Scientist: The target is the FMN-binding domain-containing protein from Mobiluncus mulieris.

Target sequence: MSHEKPKPTRKAAALGALTLAVSSTMLTGCSQSLDASVCKDGTYEGQSQPAPDGQHALIKFTVKGQKVTTAKFTVIDEHGRPHDGEYGKTTTGHTDGKFYQRAQRAVGAEPQYAQKFVETSDADKVEVIAGASISHGLFQSAVEDALGKCG

Starting minibinder: DSFALENIDPDDLFEFQENFINQGDLNSARRVLDHFLAHVGGREDDDYQEMARTLARAEAAQAAAGEAPLD

Co-folded model of the target and the binder:
């Protein structure tokens, strides 16, 4: 069973032991407020709190019949630029560092949060996607903001 | 908080550091690098080395800009 070869020389105990069970966002009362099925039919928009680095996100979704039927999730950097093929380039436009590759993984994964929100109608049921954990936090924060307008 | 460094996937710490650097917030970028070293990977980790080099270049560039050209 331990054929997994994650040999990145990481301090695995700091990673896996505590992040799994801590749903601090759930303990702060956010879990029930992320269920969009409780909203009346309509279109809702929310803006996340900024991440520590100043990026933020916008969510726009439609509720019909106690279900999210459409959703669009956009992550925006501190400079007001949406995450796209330029995200992660150096200030001179180069892509030769590992950052660009990882940033583009996040860019590619971020639309899936909207897709999964449509599938579940509940942002607490949308799992973190590898390479996009910051964007997951932004997604939940944006939905929380939108749902504050629902109640 | 879902944004506390210990709650972020280690592979995503690059994003915070680089974005802090782009904002000129090199103190916060240093904190991300120190967190990586203490809790994620050692000095031989390729990601650590790239983060450290990128931060060092930004610190040098900021120091040069703060000195403004003299006549």
């Amino acid at each position: 069973m331990s054929h997994e070869k994650p040999k990145p020389t990481r301090k695995a105990a700091a990673l896996g032991a505590l992040t799994l069970a801590v749903s601090s966002t759930m303990l702060t009362g956010c879990s029930q407020s992320l269920d969009a099925s409780v909203c009346k039919d309509g279109t809702y928009e929310g803006q996340s709190q900024p991440a520590p680095d100043g990026q933020h996100a916008l969510i726009k979704f439609t509720v019909k019949g106690q279900k999210v039927t459409t959703a669009k999730f956009t992550v925006i950097d501190e400079h007001g630029r949406p995450h796209d093929g330029e995200y992660g380039k150096t200030t001179t436009g180069h892509t030769d560092g590992k950052f660009y590759q990882r940033a583009q993984r996040a860019v590619g994964a971020e639309p899936q949060y909207a897709q999964k929100f449509v599938e579940t109608s509940d942002a607490d049921k949308v799992e973190v996607i590898a390479g996009a954990s910051i964007s997951h936090g932004l997604f939940q924060s944006a939905v929380e903001d939108a749902l504050g307008k629902c109640g | 908080d879902s944004f506390a460094l210990e709650n972020i996937d280690p592979d995503d710490l690059f994003e915070f550091q680089e974005n802090f650097i782009n904002q000129g917030d090199l103190n916060s970028a240093r904190r991300v690098l120190d967190h990586f070293l203490a809790h994620v990977g050692g000095r031989e980790d390729d990601d650590y080395q790239e983060m450290a080099r990128t931060l060092a270049r930004a610190e040098a560039a900021q120091a040069a800009a703060g000195e403004a050209p003299l006549d």

Every structure and binding outcome here is a prediction, with no measurement behind it.

The first step is S2->P, at a binder loop residue that only grazes target G137. Is the predicted effect on affinity positive, negative, or null?

Colleague: Strongly positive, so P2 is carried forward. Proline also just brushes G137, so the contacts don't explain the gain. Its ring restricts the backbone, which may steady the neighbouring binder F3 against target A51, P52, G137 and L138.

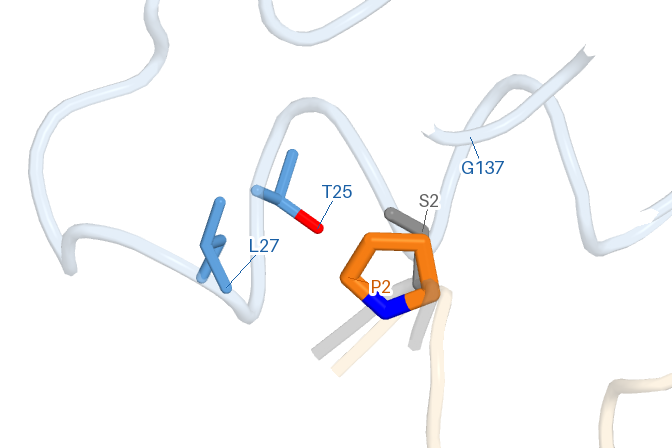
S2->P near target T25, L27 and G137, with the old side chain gray, the new one orange and target residues blue. Dashes in these pictures mark polar contacts in a single prediction; a bond that most other predictions lack is treated as absent in the text.

Scientist: Binder E18, in the first helix, rests against target F99. What would you expect E18->R to do to binding, if anything?

Colleague: Probably nothing, and E18 stays. Arginine also lies against F99, suggesting that the aromatic ring accepts the hydrocarbon stem of either side chain, whatever its charge.

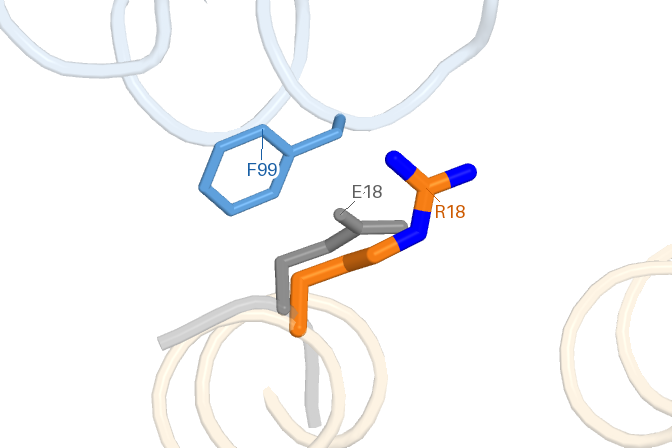
E18->R beside target F99.

Scientist: In the same helix, E15 hydrogen-bonds to target Q55 and Y87 and touches Y87, F99 and I134. Is E15->L better, worse, or the same as the best design so far?

Colleague: Worse, by prediction, so it is set aside. Leucine meets target F99, A103 and I134, but its side chain cannot form hydrogen bonds. In this background, the nonpolar contact apparently fails to repay their loss.

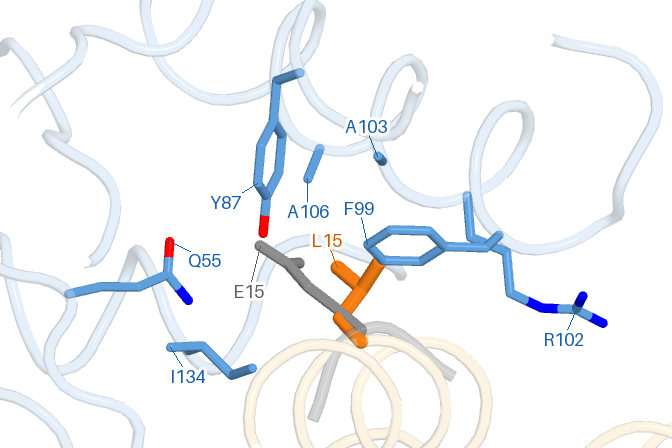
E15->L among target Q55, Y87, F99, A103 and I134.

Scientist: Next is F3->I/P10->W/G41->N. Binder F3 sits against target A51, P52, G137 and L138, while P10 in the first helix skims target R10 and loop residue G41 skims target T9. Would this be a step backward?

Colleague: Yes, predicted binding worsens, and none is kept. I3 trades P52 for target Q49 and P50, W10 reaches target K7, and N41 has no lasting partner. Binder D11 and D47 also lose their salt bridges to R10. Those losses or the missing F3 ring could be responsible, but no change is isolated.

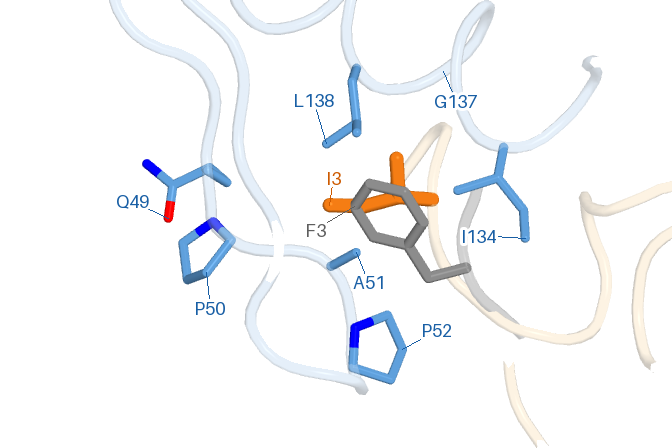
F3->I with target Q49, P50, A51, P52, G137 and L138.

Scientist: Binder loop residue D25 has no stable contact with the target. How would you characterise the outcome of D25->R?

Colleague: Improved binding in the model, so R25 joins P2. Arginine hydrogen-bonds to the backbone of target P52. Its reach may help, as may removing a negative charge from the neighbourhood of target D53.

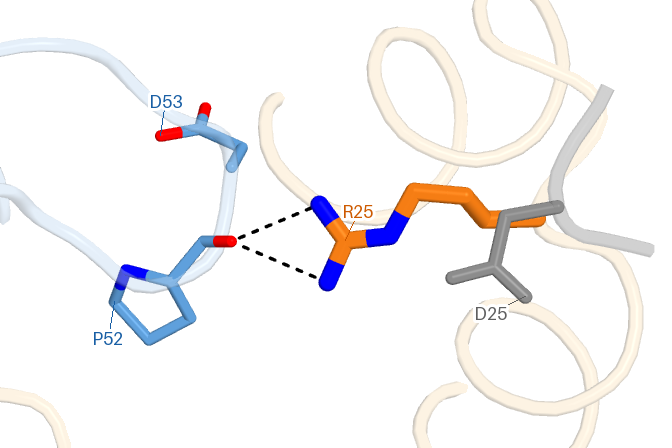
D25->R near target P52 and D53.

Scientist: D12, in the binder's first helix, hydrogen-bonds to the backbone of target A132 and S133 and to the S133 side chain, and touches G131 and I134. Is the effect of D12->F positive, negative, or null?

Colleague: Strongly negative for predicted affinity, so D12 stays. The variant cannot be placed reliably on the target, leaving its contacts unknown. A small carboxylate suits a loop offering backbone NH groups and a hydroxyl, and a bulky ring probably cannot substitute.

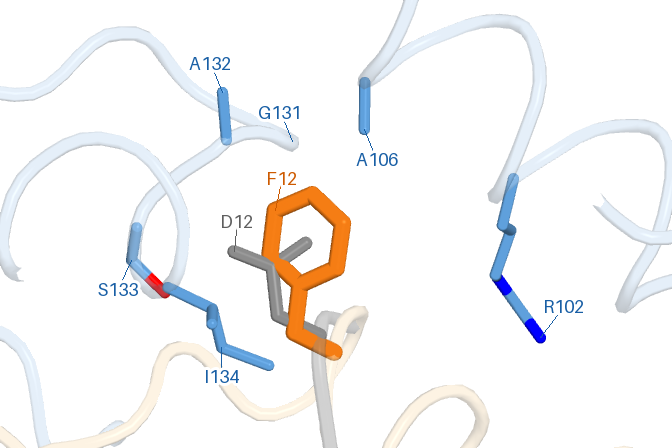
D12->F beside target G131, A132, S133 and I134.

Scientist: V40, in the second helix, leans on target R10 and shares a backbone hydrogen bond with target K11. What would you expect from V40->Y?

Colleague: Probably no difference in binding, and V40 remains. Tyrosine holds no consistent target contact, which suggests that the valine's contacts are dispensable here.

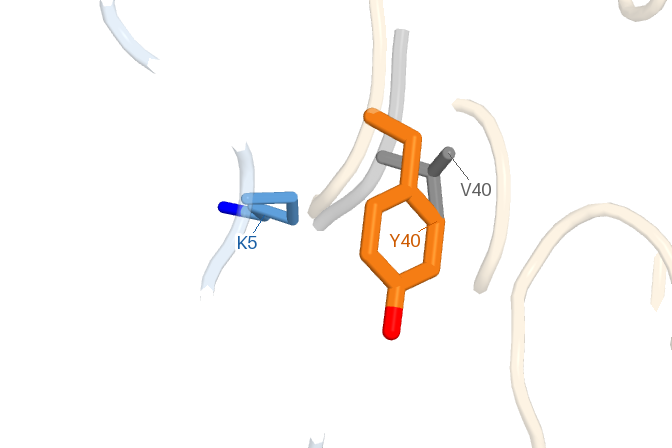
V40->Y with target K5, the old binder superimposed on the new pose.

Scientist: Binder D11, in the first helix, forms a salt bridge with target R105. Is D11->M better, worse, or the same?

Colleague: About the same in the predictions, so it isn't adopted. Methionine lies along target R102 and R105. Contact with their long stems may make up for the lost charge pair.

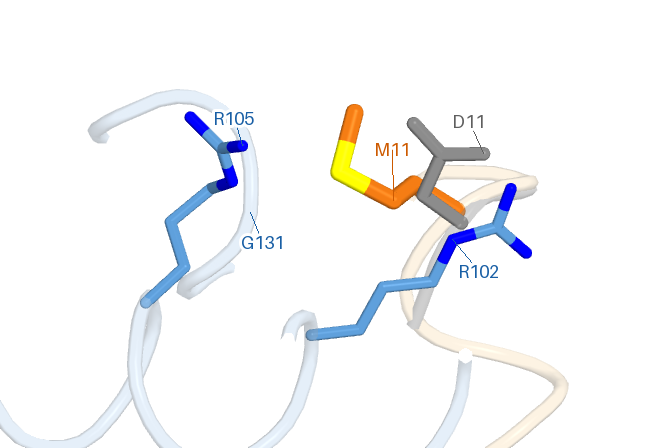
D11->M with target R102, R105 and G131, the old binder superimposed on the new pose.

Scientist: E50, in the binder's third helix, makes a salt bridge with target K98 but sits near the like charge of target D96. Would E50->K be a step backward?

Colleague: Yes, predicted binding worsens sharply, with no dependable bound arrangement, so E50 stays. Lysine might suit D96, but I suspect that placing a positive charge beside K98 costs much more.

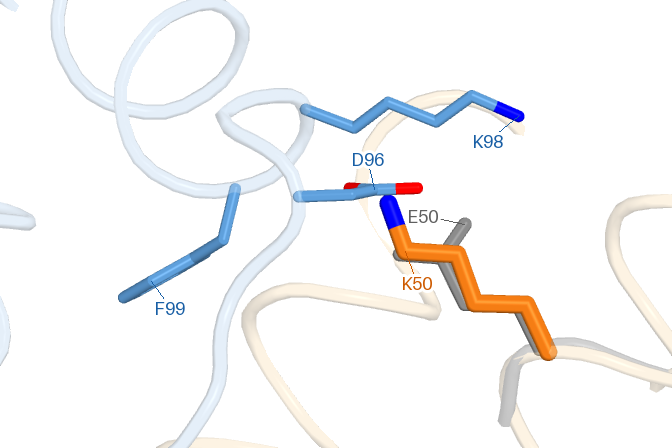
E50->K with target D96, K98 and F99, the variant overlaid on the earlier design's pose.

Scientist: Now take E15->L/F16->L/R25->K. Binder E15 bonds to target Q55 and Y87, touches F99 and I134, and lies near the negative D53. Its neighbour F16 touches target P52, D53 and I134, and R25 bonds to the P52 backbone. Characterise the outcome.

Colleague: Improved predicted binding, and all three are carried forward. L15 nestles against target F99, R102 and A103, L16 touches D53, and K25 has no persistent contact. Removing repulsion between E15 and D53 may help, yet E15->L alone is unfavourable in the earlier background. Its value seems to depend on the surrounding residues, and no single change can take the credit.

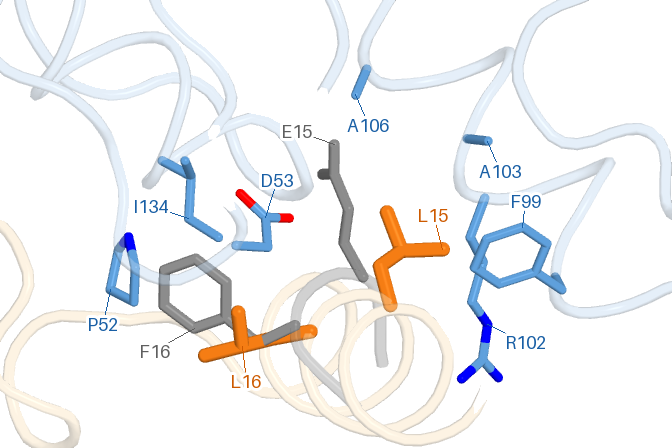
E15->L/F16->L among target P52, D53, F99, R102, A103 and I134.

Scientist: N19, in the first helix, hydrogen-bonds to target D53 and Y87 and contacts F99. Is the effect of N19->V positive, negative, or null?

Colleague: Essentially null, as computed, so N19 remains. Valine fits against target D53, E78 and F99, perhaps well enough to offset the missing hydrogen bonds.

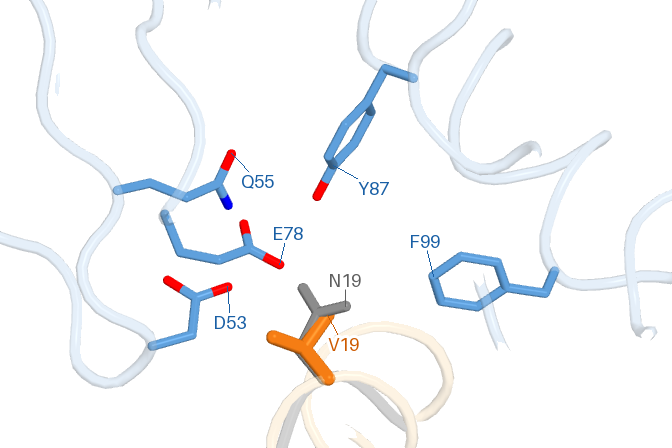
N19->V with target D53, E78, Y87 and F99.

Scientist: Binder D11 now pairs with target R102 and R105, F14 in the same helix rests on target K98 and F99, and E50 pairs with K98. What would you expect D11->Q/F14->Y/E50->G to do?

Colleague: Probably little to binding, and none is kept. Q11 touches both arginines and hydrogen-bonds to R105, Y14 contacts K98, F99 and R102, and G50 has no regular partner. Effects could cancel, but the E50 salt bridge looks optional. That points to the added positive charge as the trouble with E50->K.

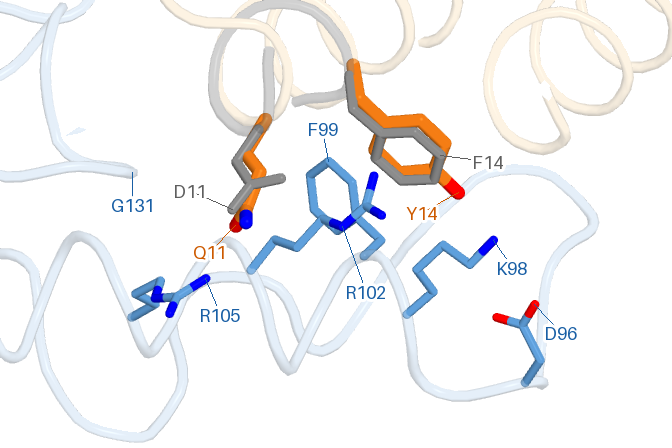
D11->Q/F14->Y with target K98, F99, R102 and R105.

Scientist: Binder loop residue I8 lies against target I134. Is I8->L better, worse, or the same as the best design so far?

Colleague: Predicted to be about the same, so I8 stays. Leucine retains I134 and adds target S133. Either branched hydrocarbon seems adequate to cover this spot.

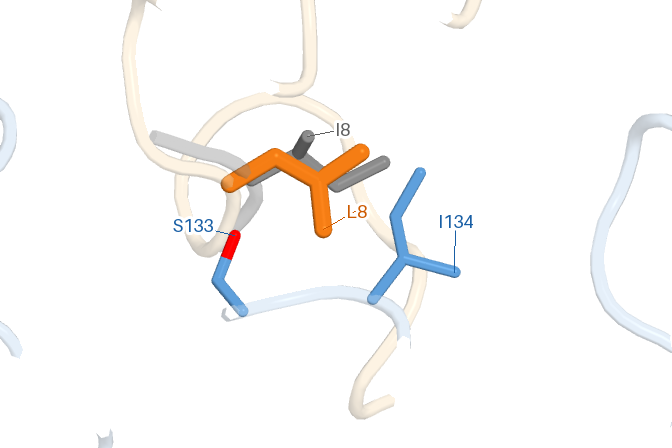
I8->L beside target S133 and I134.

Scientist: Binder L15 contacts target F99, R102 and A103. Would L15->I be a step backward?

Colleague: No, the prediction is more like standing still, and L15 remains. Isoleucine meets the same residues, so this patch appears indifferent to where the side chain branches.

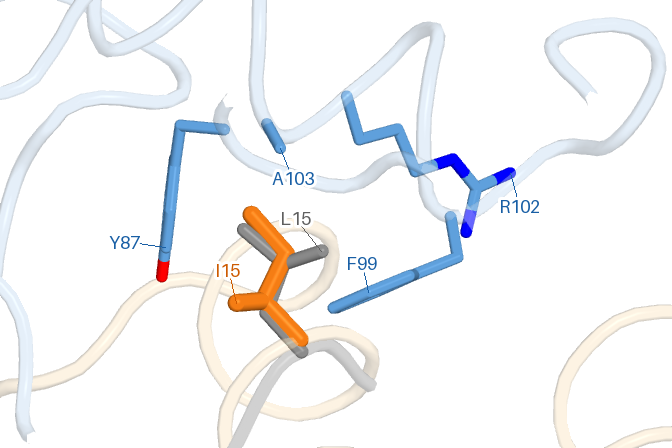
L15->I among target Y87, F99, R102 and A103.

Scientist: Consider D12->L/F14->Y/F36->I. Binder D12 bonds to target A132 and S133, F14 rests on target K98 and F99, and F36 in the second helix grazes target R10. Characterise the outcome.

Colleague: Severely impaired binding in the model, with no trustworthy placement on the target, so all are dropped. Losing the D12 hydrogen bonds is the likeliest cause, given D12->F and the tolerance of Y14 in another combination. F36->I could contribute too.

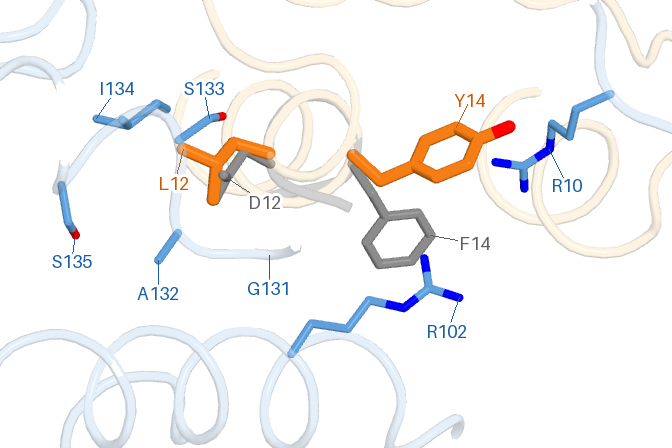
D12->L/F14->Y with target R102, A132, S133 and I134, the variant overlaid on the earlier design's pose.

Scientist: In the current background, D12 still bonds to target A132 and S133 and touches I134. Is the effect of D12->F here positive, negative, or null?

Colleague: The predicted effect is again strongly negative, and D12 stays. Phenylalanine touches I134 but loses the hydrogen bonds. Binder L37, A38 and V40 also lose their backbone bonds to target K11, suggesting that the binder shifts. New hydrogen bonds from binder D9 to S133 apparently cannot compensate.

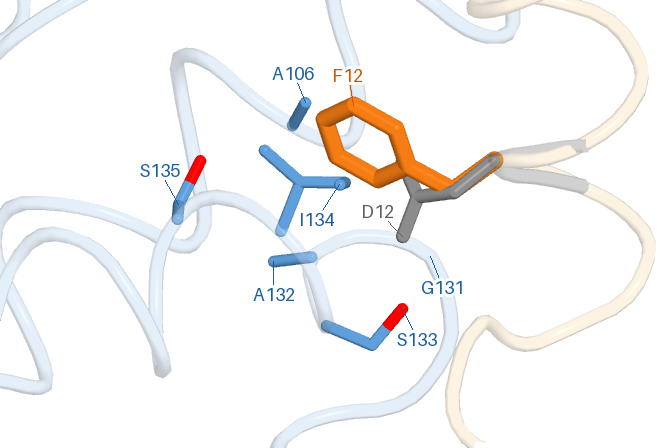
D12->F with target G131, A132, S133, I134 and S135.

Scientist: D47, in the third helix, forms salt bridges with target R10, K98 and R102. What would you expect D47->W to do to binding?

Colleague: Probably weaken it greatly, so D47 is retained. Tryptophan lies against R102 without any of those bridges, and the binder's backbone bonds to target K11 disappear again. The aspartate likely anchors a cluster of positive side chains in a way a large neutral ring cannot.

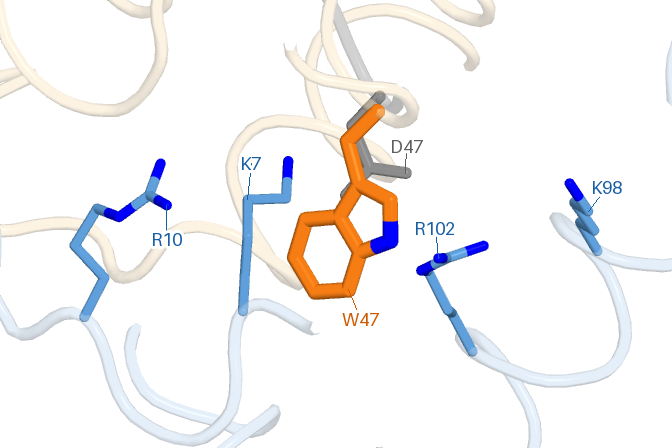
D47->W among target K7, R10, K98 and R102.

Scientist: Binder I8 touches target I134, E18 touches target F99, and the backbone of A38 in the second helix bonds to target K11. Is I8->L/E18->R/A38->K better, worse, or the same?

Colleague: About the same, as modelled, and none is adopted. L8 contacts S133 and I134, R18 stays on F99, and K38 has no enduring contact. The first two changes are each neutral alone, so the A38 bond appears expendable as well.

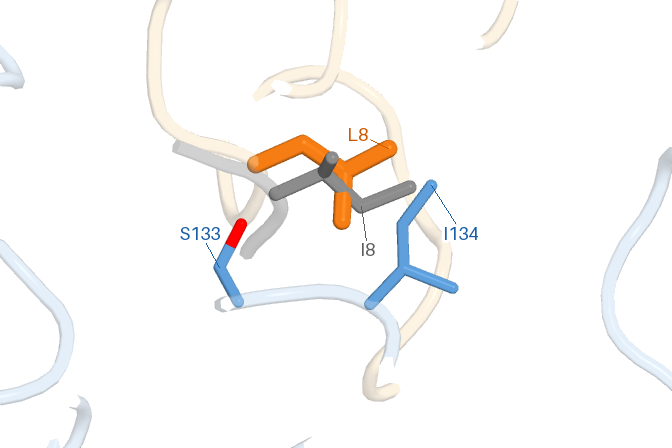
I8->L next to target S133 and I134.

Scientist: With binder E18 still against target F99, would E18->R alone now be a step backward?

Colleague: No, predicted binding stands about still, and E18 stays. Arginine keeps F99 and adds a salt bridge to target D96. Such a pair may gain little over what both charges already get from water.

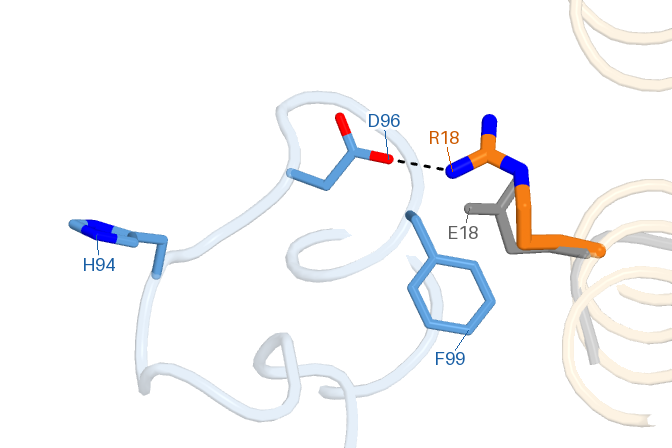
E18->R with target H94, D96 and F99.

Scientist: Which design ranks best overall?

Colleague: The one carrying S2->P/E15->L/F16->L/D25->K relative to the start. It is predicted to bind far better, with a confidently modelled interface.

Final sequence: DPFALENIDPDDLFLLQENFINQGKLNSARRVLDHFLAHVGGREDDDYQEMARTLARAEAAQAAAGEAPLD

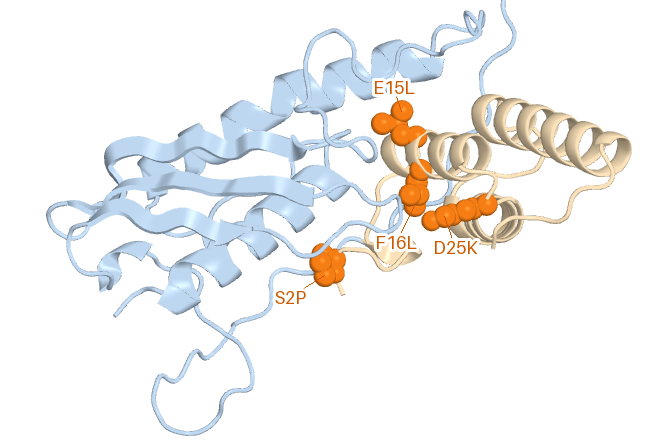
The final complex, with the target pale blue, the binder pale orange and side chains that differ from the start as orange spheres.

Scientist: What does this target want from a binder?

Colleague: The predictions favor two acidic anchors: binder D12, hydrogen-bonded to target A132 and S133, and binder D47, among target R10, K98 and R102. They also favor proline at binder position 2, next to the F3 ring that covers target A51, P52, G137 and L138.

At binder position 15, leucine or isoleucine suits target F99, R102 and A103 when L16 and K25 are present, whereas glutamate does better than leucine alongside F16 and D25. A positive residue at position 25 looks useful. Binder positions 8, 11, 14, 18, 19, 38 and 40 tolerate the alternatives tried, some only tested in combination, and extra contacts there bring no clear predicted gain.

The predictions argue against lysine at binder position 50, beside target K98, and against replacing either aspartate anchor with a bulky hydrophobic side chain.